# A minibinder for the DUF1330 domain-containing protein from Micromonosporaceae

Target sequence: MTEKDLLLVAVVEMADGEAEAGQRYEDAVLALLERHGGTLERRMRDTGPAGSEVHVIRFRDRAGLAAYLQDPDRVALRAAVGEAVPTARVLEVRDLPAR

Starting binder sequence: SEEKIKERFNNALKNGVAKGSADIHFGLFAFLAKRVPEKKQKKFEKTAKKFFDSVIKQHKKLAAQ

This is the structural model for those sequences.
């Protein structure tokens, strides 16, 4: 119980008209998670043309999350994508019984 | 240019960066290279250089422990 990790849900919205660039960006930054003790547990994509995504991500601890967000490679990827960088709403969550 | 992006990808592989992650990053930069206006090409190539150099440096740092 006291060793419970950090569980996040991110709702990712692609910039207008830039779904492919945004989705490729997400491919690229999600690949950096493992450096920081992060795991992509689920990745879902809106079936419509907006191409939004929902990610379920687990980190071993908060230090890993902080390091991921500040990773110079992540910063560089954001710079490369520029205006096409997606936005995300991030919730820190915990599981509840389906019932 | 895509040619320069491909050179950086190949260099990352030579330095031991895992092919799976290198392919993903190459795909993004190759896609962007086709879309970047000529006036922004120098900045784009500088950003790509910094990215791949950093990925290689991170790999070497982890390997050295």
């Amino acid at each position: 119980m006291t060793e419970k990790d950090l569980l996040l849900v991110a709702v990712v919205e692609m910039a207008d008209g830039e779904a492919e660039a945004g989705q490729r960006y997400e491919d690229a930054v999600l690949a950096l998670l493992e450096r920081h003790g992060g795991t992509l547990e689920r990745r879902m994509r809106d079936t419509g043309p907006a191409g939004s995504e929902v990610h379920v991500i687990r980190f071993r601890d908060r230090a890993g999350l902080a390091a991921y967000l500040q990773d110079p490679d992540r910063v560089a990827l954001r710079a490369a994508v520029g205006e096409a960088v997606p936005t995300a709403r991030v919730l820190e969550v915990r599981d509840l019984p389906a019932r | 240019s895509e040619e320069k992006i491909k050179e950086r990808f190949n260099n990352a592989l030579k330095n031991g960066v895992a092919k799976g992650s290198a392919d993903i990053h190459f795909g993004l930069f190759a896609f962007l290279a086709k879309r970047v206006p000529e006036k922004k090409q120098k900045k784009f190539e500088k950003t790509a250089k910094k990215f791949f150099d950093s990925v290689i440096k991170q790999h070497k740092k982890l390997a050295a422990q």

Every structure and outcome here is computed, so "better" and "poorer" describe predictions rather than measured binding.

## Helix 2: the aromatic residues and a neighbouring charge

Round 1 applies p.Arg35Lys to helix 2 of the binder, and predicted affinity rises. Both arginine and lysine form a salt bridge with target Glu18, pairing a positive side chain with a carboxylate, so the contacts do not explain the gain. The Lys35 design becomes the incumbent, the best so far and the basis for the next substitution.

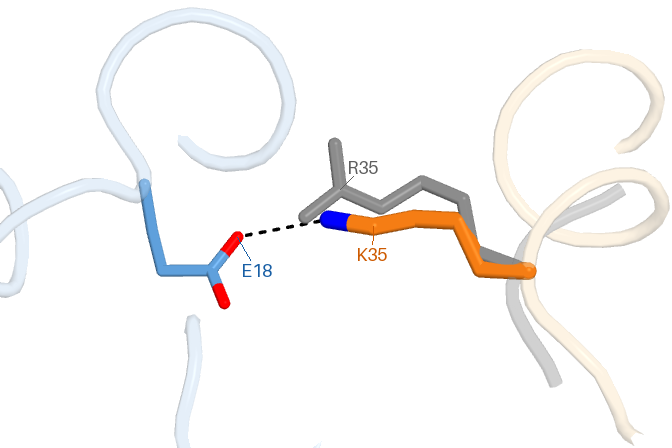
Binder p.Arg35Lys beside target Glu18, with the old side chain in gray, the new one in orange and the target residue in blue. In every panel, a dashed line is a polar contact in that particular model; the description keeps to bonds found in a majority of the models.

In round 2, p.Phe29Tyr gives a far poorer predicted binder. The incumbent's Phe29 rests against target Leu77 and Ala80, whereas the variant cannot be placed reliably. Tyrosine adds only a hydroxyl, which may be costly to bury against these nonpolar side chains.

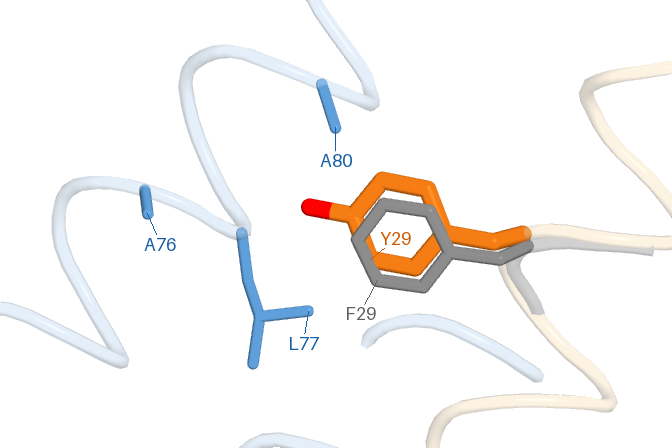
Binder p.Phe29Tyr with target Ala76, Leu77 and Ala80.

Round 3 tries p.Phe31Leu, and predicted affinity falls sharply. Binder Phe31 lies across target Glu20, Ala21 and Arg24, and with leucine no dependable complex emerges. Glutamate and arginine have nonpolar stems beneath their charged tips, and a broad ring probably covers these better than leucine can.

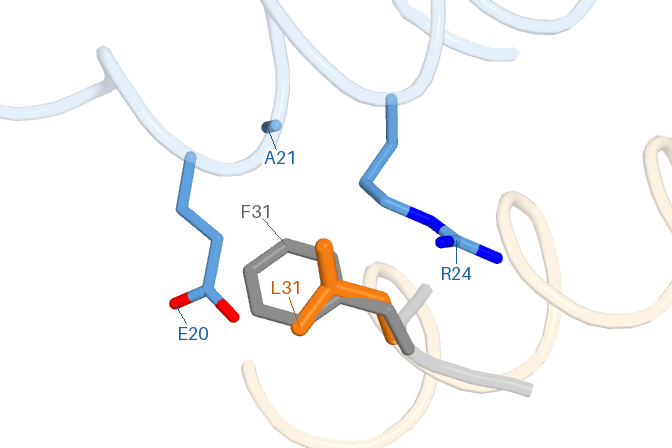
Binder p.Phe31Leu with target Glu20, Ala21 and Arg24.

## The polar contacts of helix 3 and the face of helix 2

With p.Ser54Asn in round 4, the design is a poorer predicted binder. Ser54, on binder helix 3, hydrogen-bonds to target Asp73. Asparagine keeps that bond and also packs against the aspartate, while binder Thr47 and Phe51 gain contacts with target Ala80 and Ala76, respectively. The added contacts do not account for the decline, and serine stays.

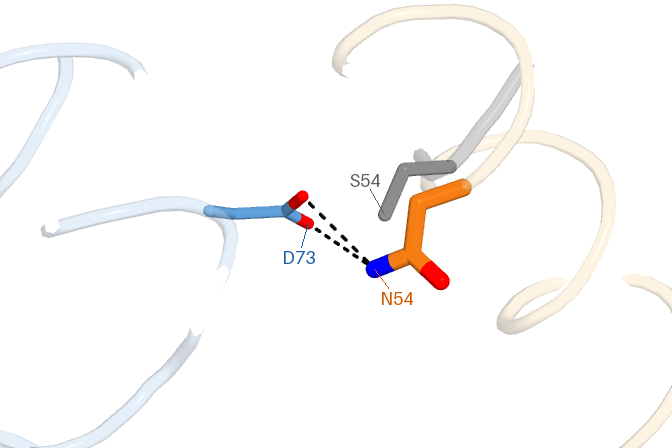
Binder p.Ser54Asn beside target Asp73.

Round 5 introduces p.Phe31Val, which greatly lowers predicted affinity. Valine still touches target Ala21 and Arg24 but no longer reaches Glu20. Elsewhere, binder His25 loses its hydrogen bond to the backbone of target Ala28, and binder Thr47 meets target Ala80. The shorter side chain seems both to cover less surface and to alter how the binder sits.

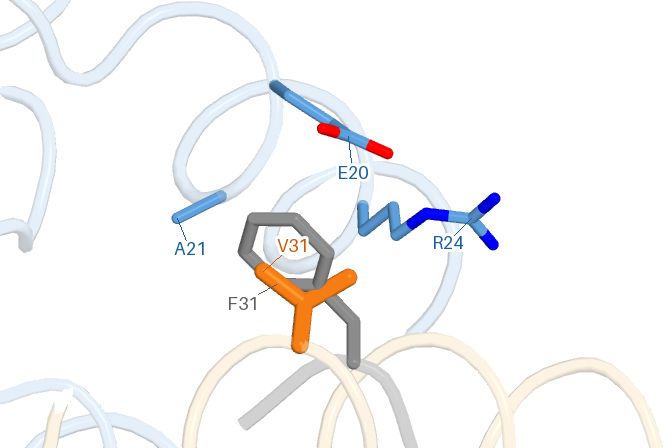
Binder p.Phe31Val with target Glu20, Ala21 and Arg24.

The substitution in round 6, p.Gly27Tyr on helix 2, makes a much poorer predicted binder. In the incumbent, the backbone of Gly27 hydrogen-bonds to target Arg24; the variant has no trustworthy bound arrangement. Glycine allows a close approach, which a bulky ring plausibly obstructs.

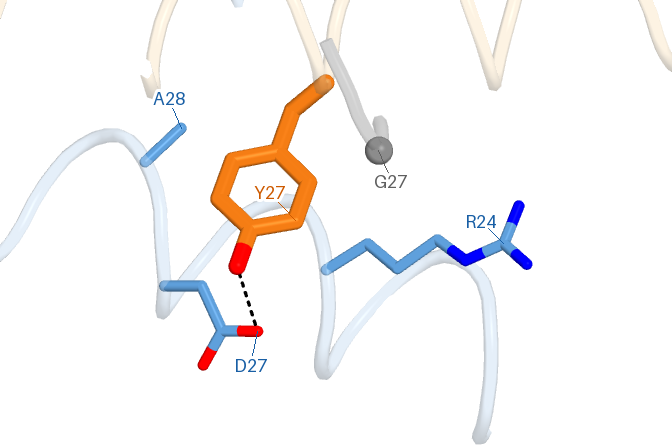
Binder p.Gly27Tyr with target Arg24, Asp27 and Ala28.

Round 7 brings p.Gln58Asn to helix 3, and predicted affinity falls. Binder Gln58 leans on target Arg35. Asparagine, one methylene shorter, instead hydrogen-bonds to target Asp73, and binder His25 picks up a contact with target Leu77. Glutamine's reach to the arginine may be worth more than these replacements.

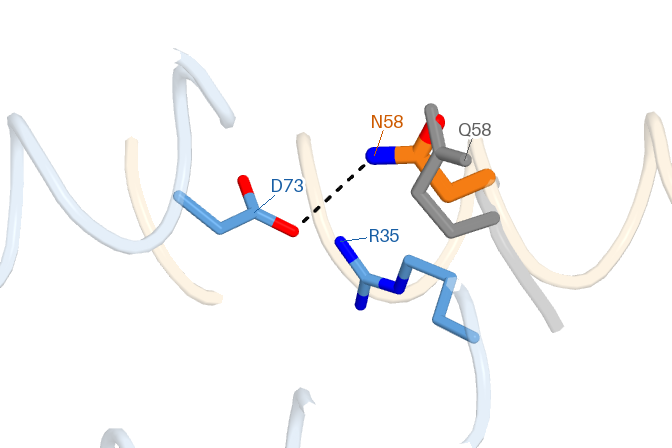
Binder p.Gln58Asn with target Arg35 and Asp73.

In round 8, p.Ser54Tyr sends predicted affinity steeply down. Serine's hydrogen bond to target Asp73 gives way to a complex too uncertain to interpret. Since asparagine and tyrosine are both larger than serine and both fare worse, this site appears to prefer a small polar residue.

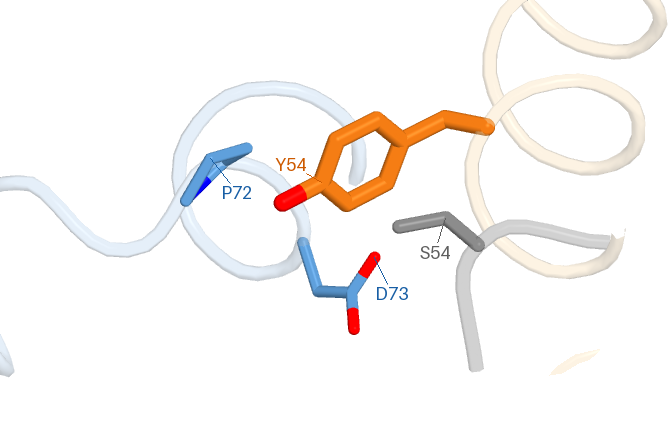
Binder p.Ser54Tyr with target Pro72 and Asp73.

Round 9 tests p.Phe31Asn, and the result is a far poorer predicted binder. The ring that covers target Glu20, Ala21 and Arg24 is gone, and the binder finds no convincing position. A short polar amide is probably ill suited to a contact made by packing.

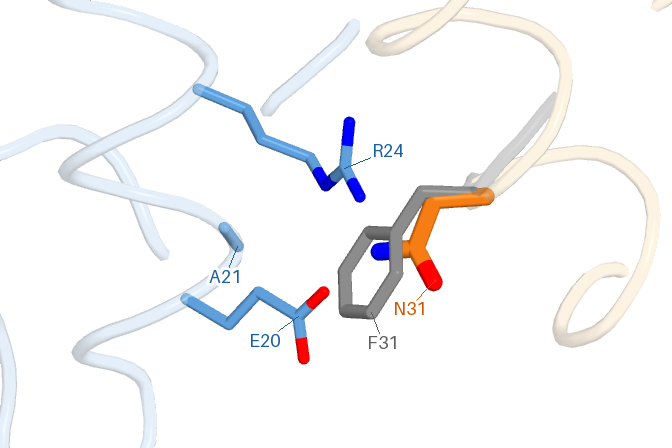
Binder p.Phe31Asn, superimposed on the earlier design's pose, with target Glu20, Ala21 and Arg24.

After p.Phe31Ala in round 10, predicted affinity again falls a long way. A methyl group can hardly span target Glu20, Ala21 and Arg24, and the modelled complex is unreliable. Leucine, valine, asparagine and alanine all fall far short here, suggesting that the ring's size and shape matter beyond simple hydrophobicity. The incumbent keeps Phe31.

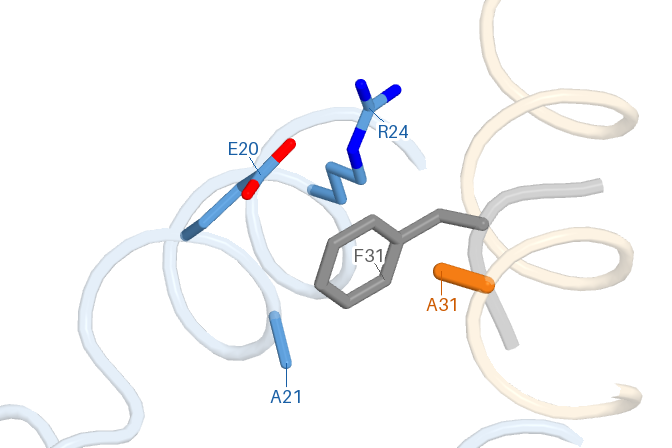
Binder p.Phe31Ala with target Glu20, Ala21 and Arg24.

## Packing on both helices and the contact with target Glu18

Round 11 makes p.Ile24Val in helix 2 and yields a better predicted binder. Valine sits against target Asp27 and Ala28, just as isoleucine does. With the partners unchanged, one possible reading is that a side chain one carbon smaller fits more comfortably. Val24 joins Lys35 in the incumbent.

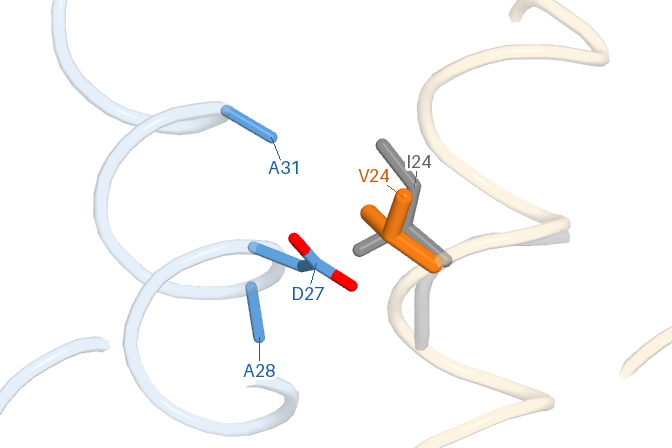
Binder p.Ile24Val with target Asp27, Ala28 and Ala31.

In round 12, p.Phe51Leu on helix 3 causes a large fall in predicted affinity. Binder Phe51 presses against target Asp73 and Leu77, but the leucine variant cannot be positioned with confidence. Although hydrophobic, leucine may lack the flat surface needed to meet both residues.

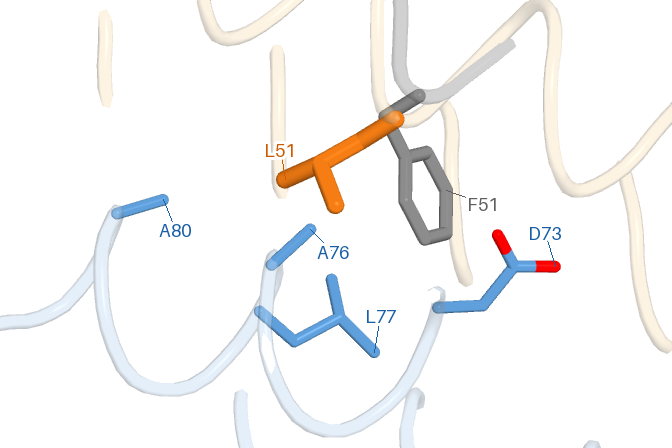
Binder p.Phe51Leu, overlaid on the earlier design's pose, with target Asp73, Ala76, Leu77 and Ala80.

Round 13, p.Val24Phe, produces a much poorer predicted binder. Valine fits against target Asp27 and Ala28, whereas phenylalanine leaves the bound arrangement in doubt. Crowding is a likely cause, consistent with the benefit of trimming isoleucine at this position.

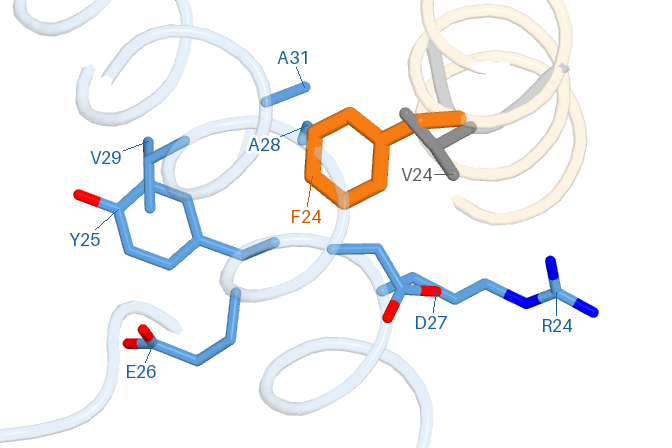
Binder p.Val24Phe, laid onto the earlier design's pose, with target residues including Arg24, Asp27, Ala28 and Ala31.

With p.Phe51Val in round 14, predicted affinity drops sharply. Valine retains the contact with target Leu77 but loses Asp73. Binder Thr47 now touches target Ala76, while binder His25 no longer packs against target Ala28. Shrinking this helix 3 residue thus seems to disturb helix 2 as well.

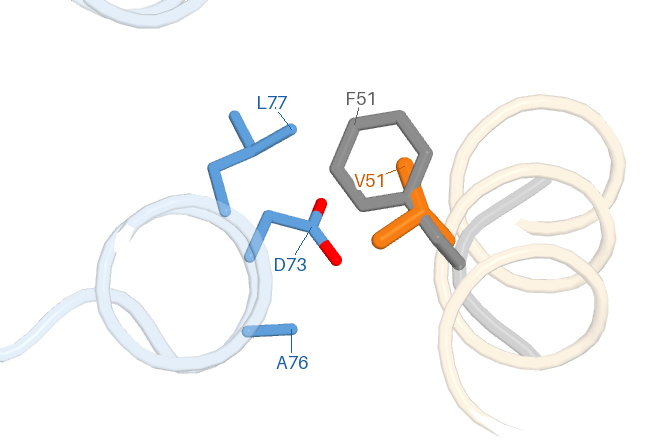
Binder p.Phe51Val with target Asp73, Ala76 and Leu77.

Round 15 applies p.Lys35Asn, giving a poorer predicted binder. Lysine forms a salt bridge with target Glu18, while the shorter, neutral asparagine makes no consistent contact with the target. A long, positively charged side chain appears useful here, and Lys35 remains.

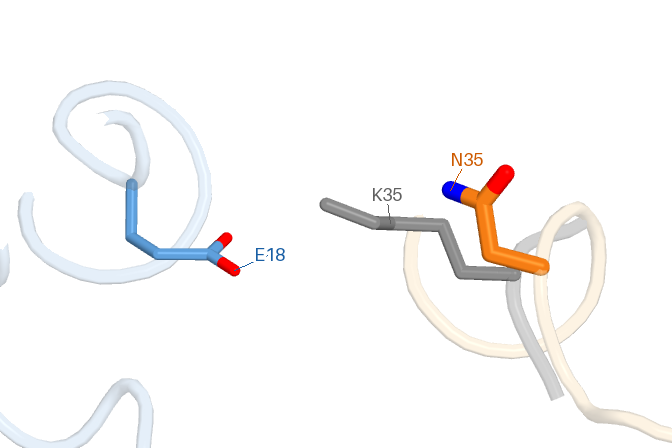
Binder p.Lys35Asn beside target Glu18.

## The surface around target Ala28

In round 16, p.Leu28Trp on helix 2 lowers predicted affinity greatly. Binder Leu28 nestles among target Arg24, Tyr25 and Val81, linking two helical stretches of the target. Tryptophan yields no credible complex, probably because its double ring is too large for that space.

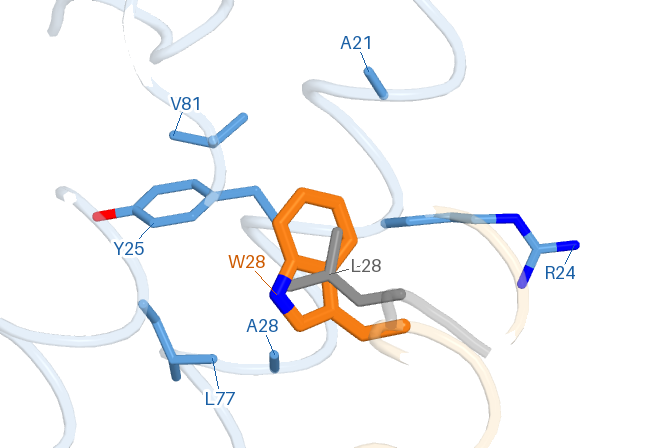
Binder p.Leu28Trp with target Ala21, Arg24, Tyr25, Ala28, Leu77 and Val81.

Round 17 introduces p.Val24Ala, and the design is a far better predicted binder. Alanine keeps the contact with target Asp27 and gives up target Ala28, which binder Leu28 now touches. Removing bulk may let helix 2 settle closer to the target. That reading fits the whole series: alanine outperforms valine, which outperforms both isoleucine and phenylalanine. Ala24 enters the incumbent.

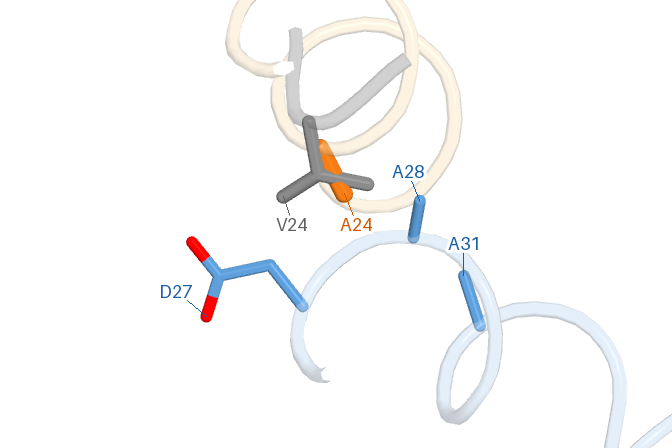
Binder p.Val24Ala with target Asp27, Ala28 and Ala31.

Under p.Phe51Met in round 18, predicted affinity falls steeply. The incumbent's ring lies against target Asp73 and Leu77, whereas the methionine variant has no reliable placement. A flexible nonpolar chain apparently cannot stand in for the rigid ring, just as leucine and valine cannot.

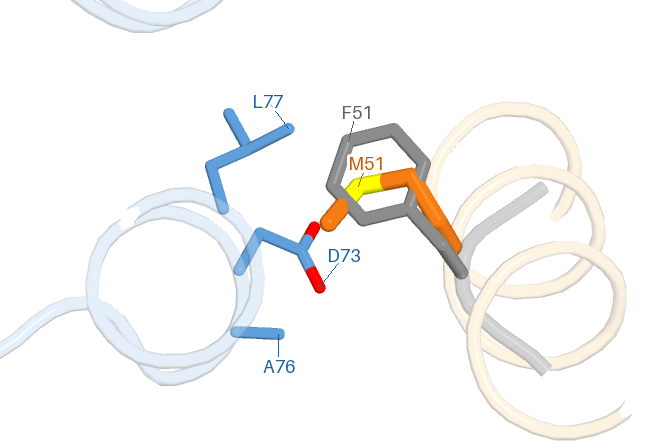
Binder p.Phe51Met with target Asp73, Ala76 and Leu77.

Round 19 tries p.His25Asp on helix 2, which makes a far poorer predicted binder. Histidine rests on target Ala28, and with aspartate the complex becomes uncertain. The substitution removes a ring and probably puts a negative charge against a nonpolar surface, though the two effects cannot be separated here.

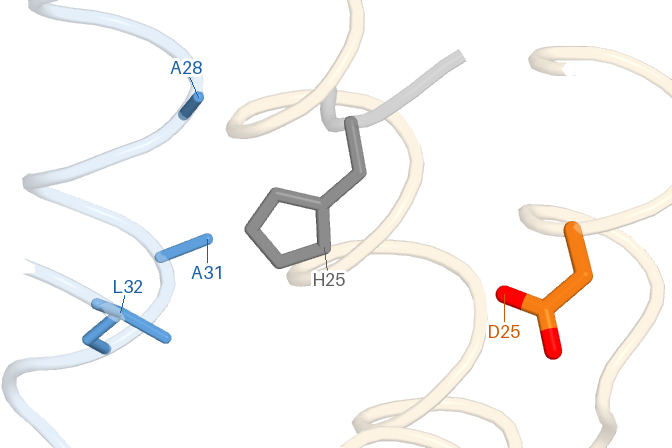
Binder p.His25Asp, superimposed on the earlier design's pose, with target Ala28, Ala31 and Leu32.

## The interface as a whole

The best design carries p.Arg35Lys and p.Ile24Ala, the latter reached by way of valine. It is a far better predicted binder than the starting design, and its interface is modelled with confidence.

Final binder sequence: SEEKIKERFNNALKNGVAKGSADAHFGLFAFLAKKVPEKKQKKFEKTAKKFFDSVIKQHKKLAAQ

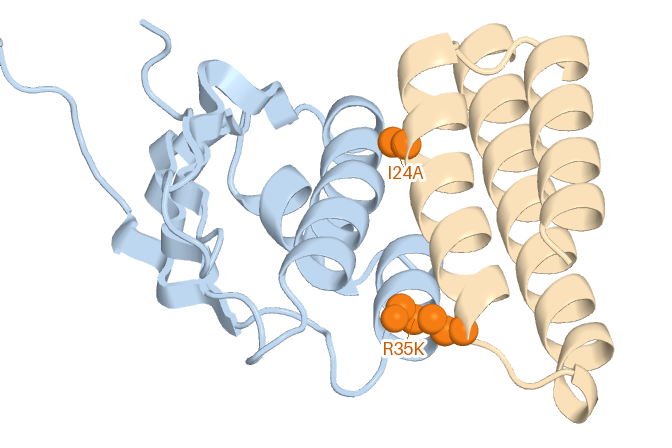
The final complex, with the target in pale blue, the binder in pale orange and the side chains that differ from the start as orange spheres.

The predictions favor a largely nonpolar binder face laid against the target's helices, with phenylalanine at three positions. Binder Phe31 covers target Glu20, Ala21 and Arg24; binder Phe29 meets target Leu77 and Ala80; and binder Phe51 meets target Asp73 and Leu77. Binder Leu28 fits among target Arg24, Tyr25, Ala28 and Val81, with binder His25 also on target Ala28. Binder Leu32 and Leu62 touch target Ala80 and Arg35, respectively, but their preferences are untested.

Around this core, the predictions favor small binder residues: alanine at 24, glycine at 27 and serine at 54, the last hydrogen-bonding to target Asp73. Longer side chains do better at binder position 58, where glutamine reaches target Arg35, and at 35, where lysine is preferred, although its salt bridge to target Glu18 is not among the final model's contacts.

For predicted affinity, the changes to avoid in the binder are non-aromatic replacements at 31 or 51, added bulk at 24, 27, 28 or 54, a ring hydroxyl at 29, aspartate at 25, and shortening to asparagine at 35 or 58.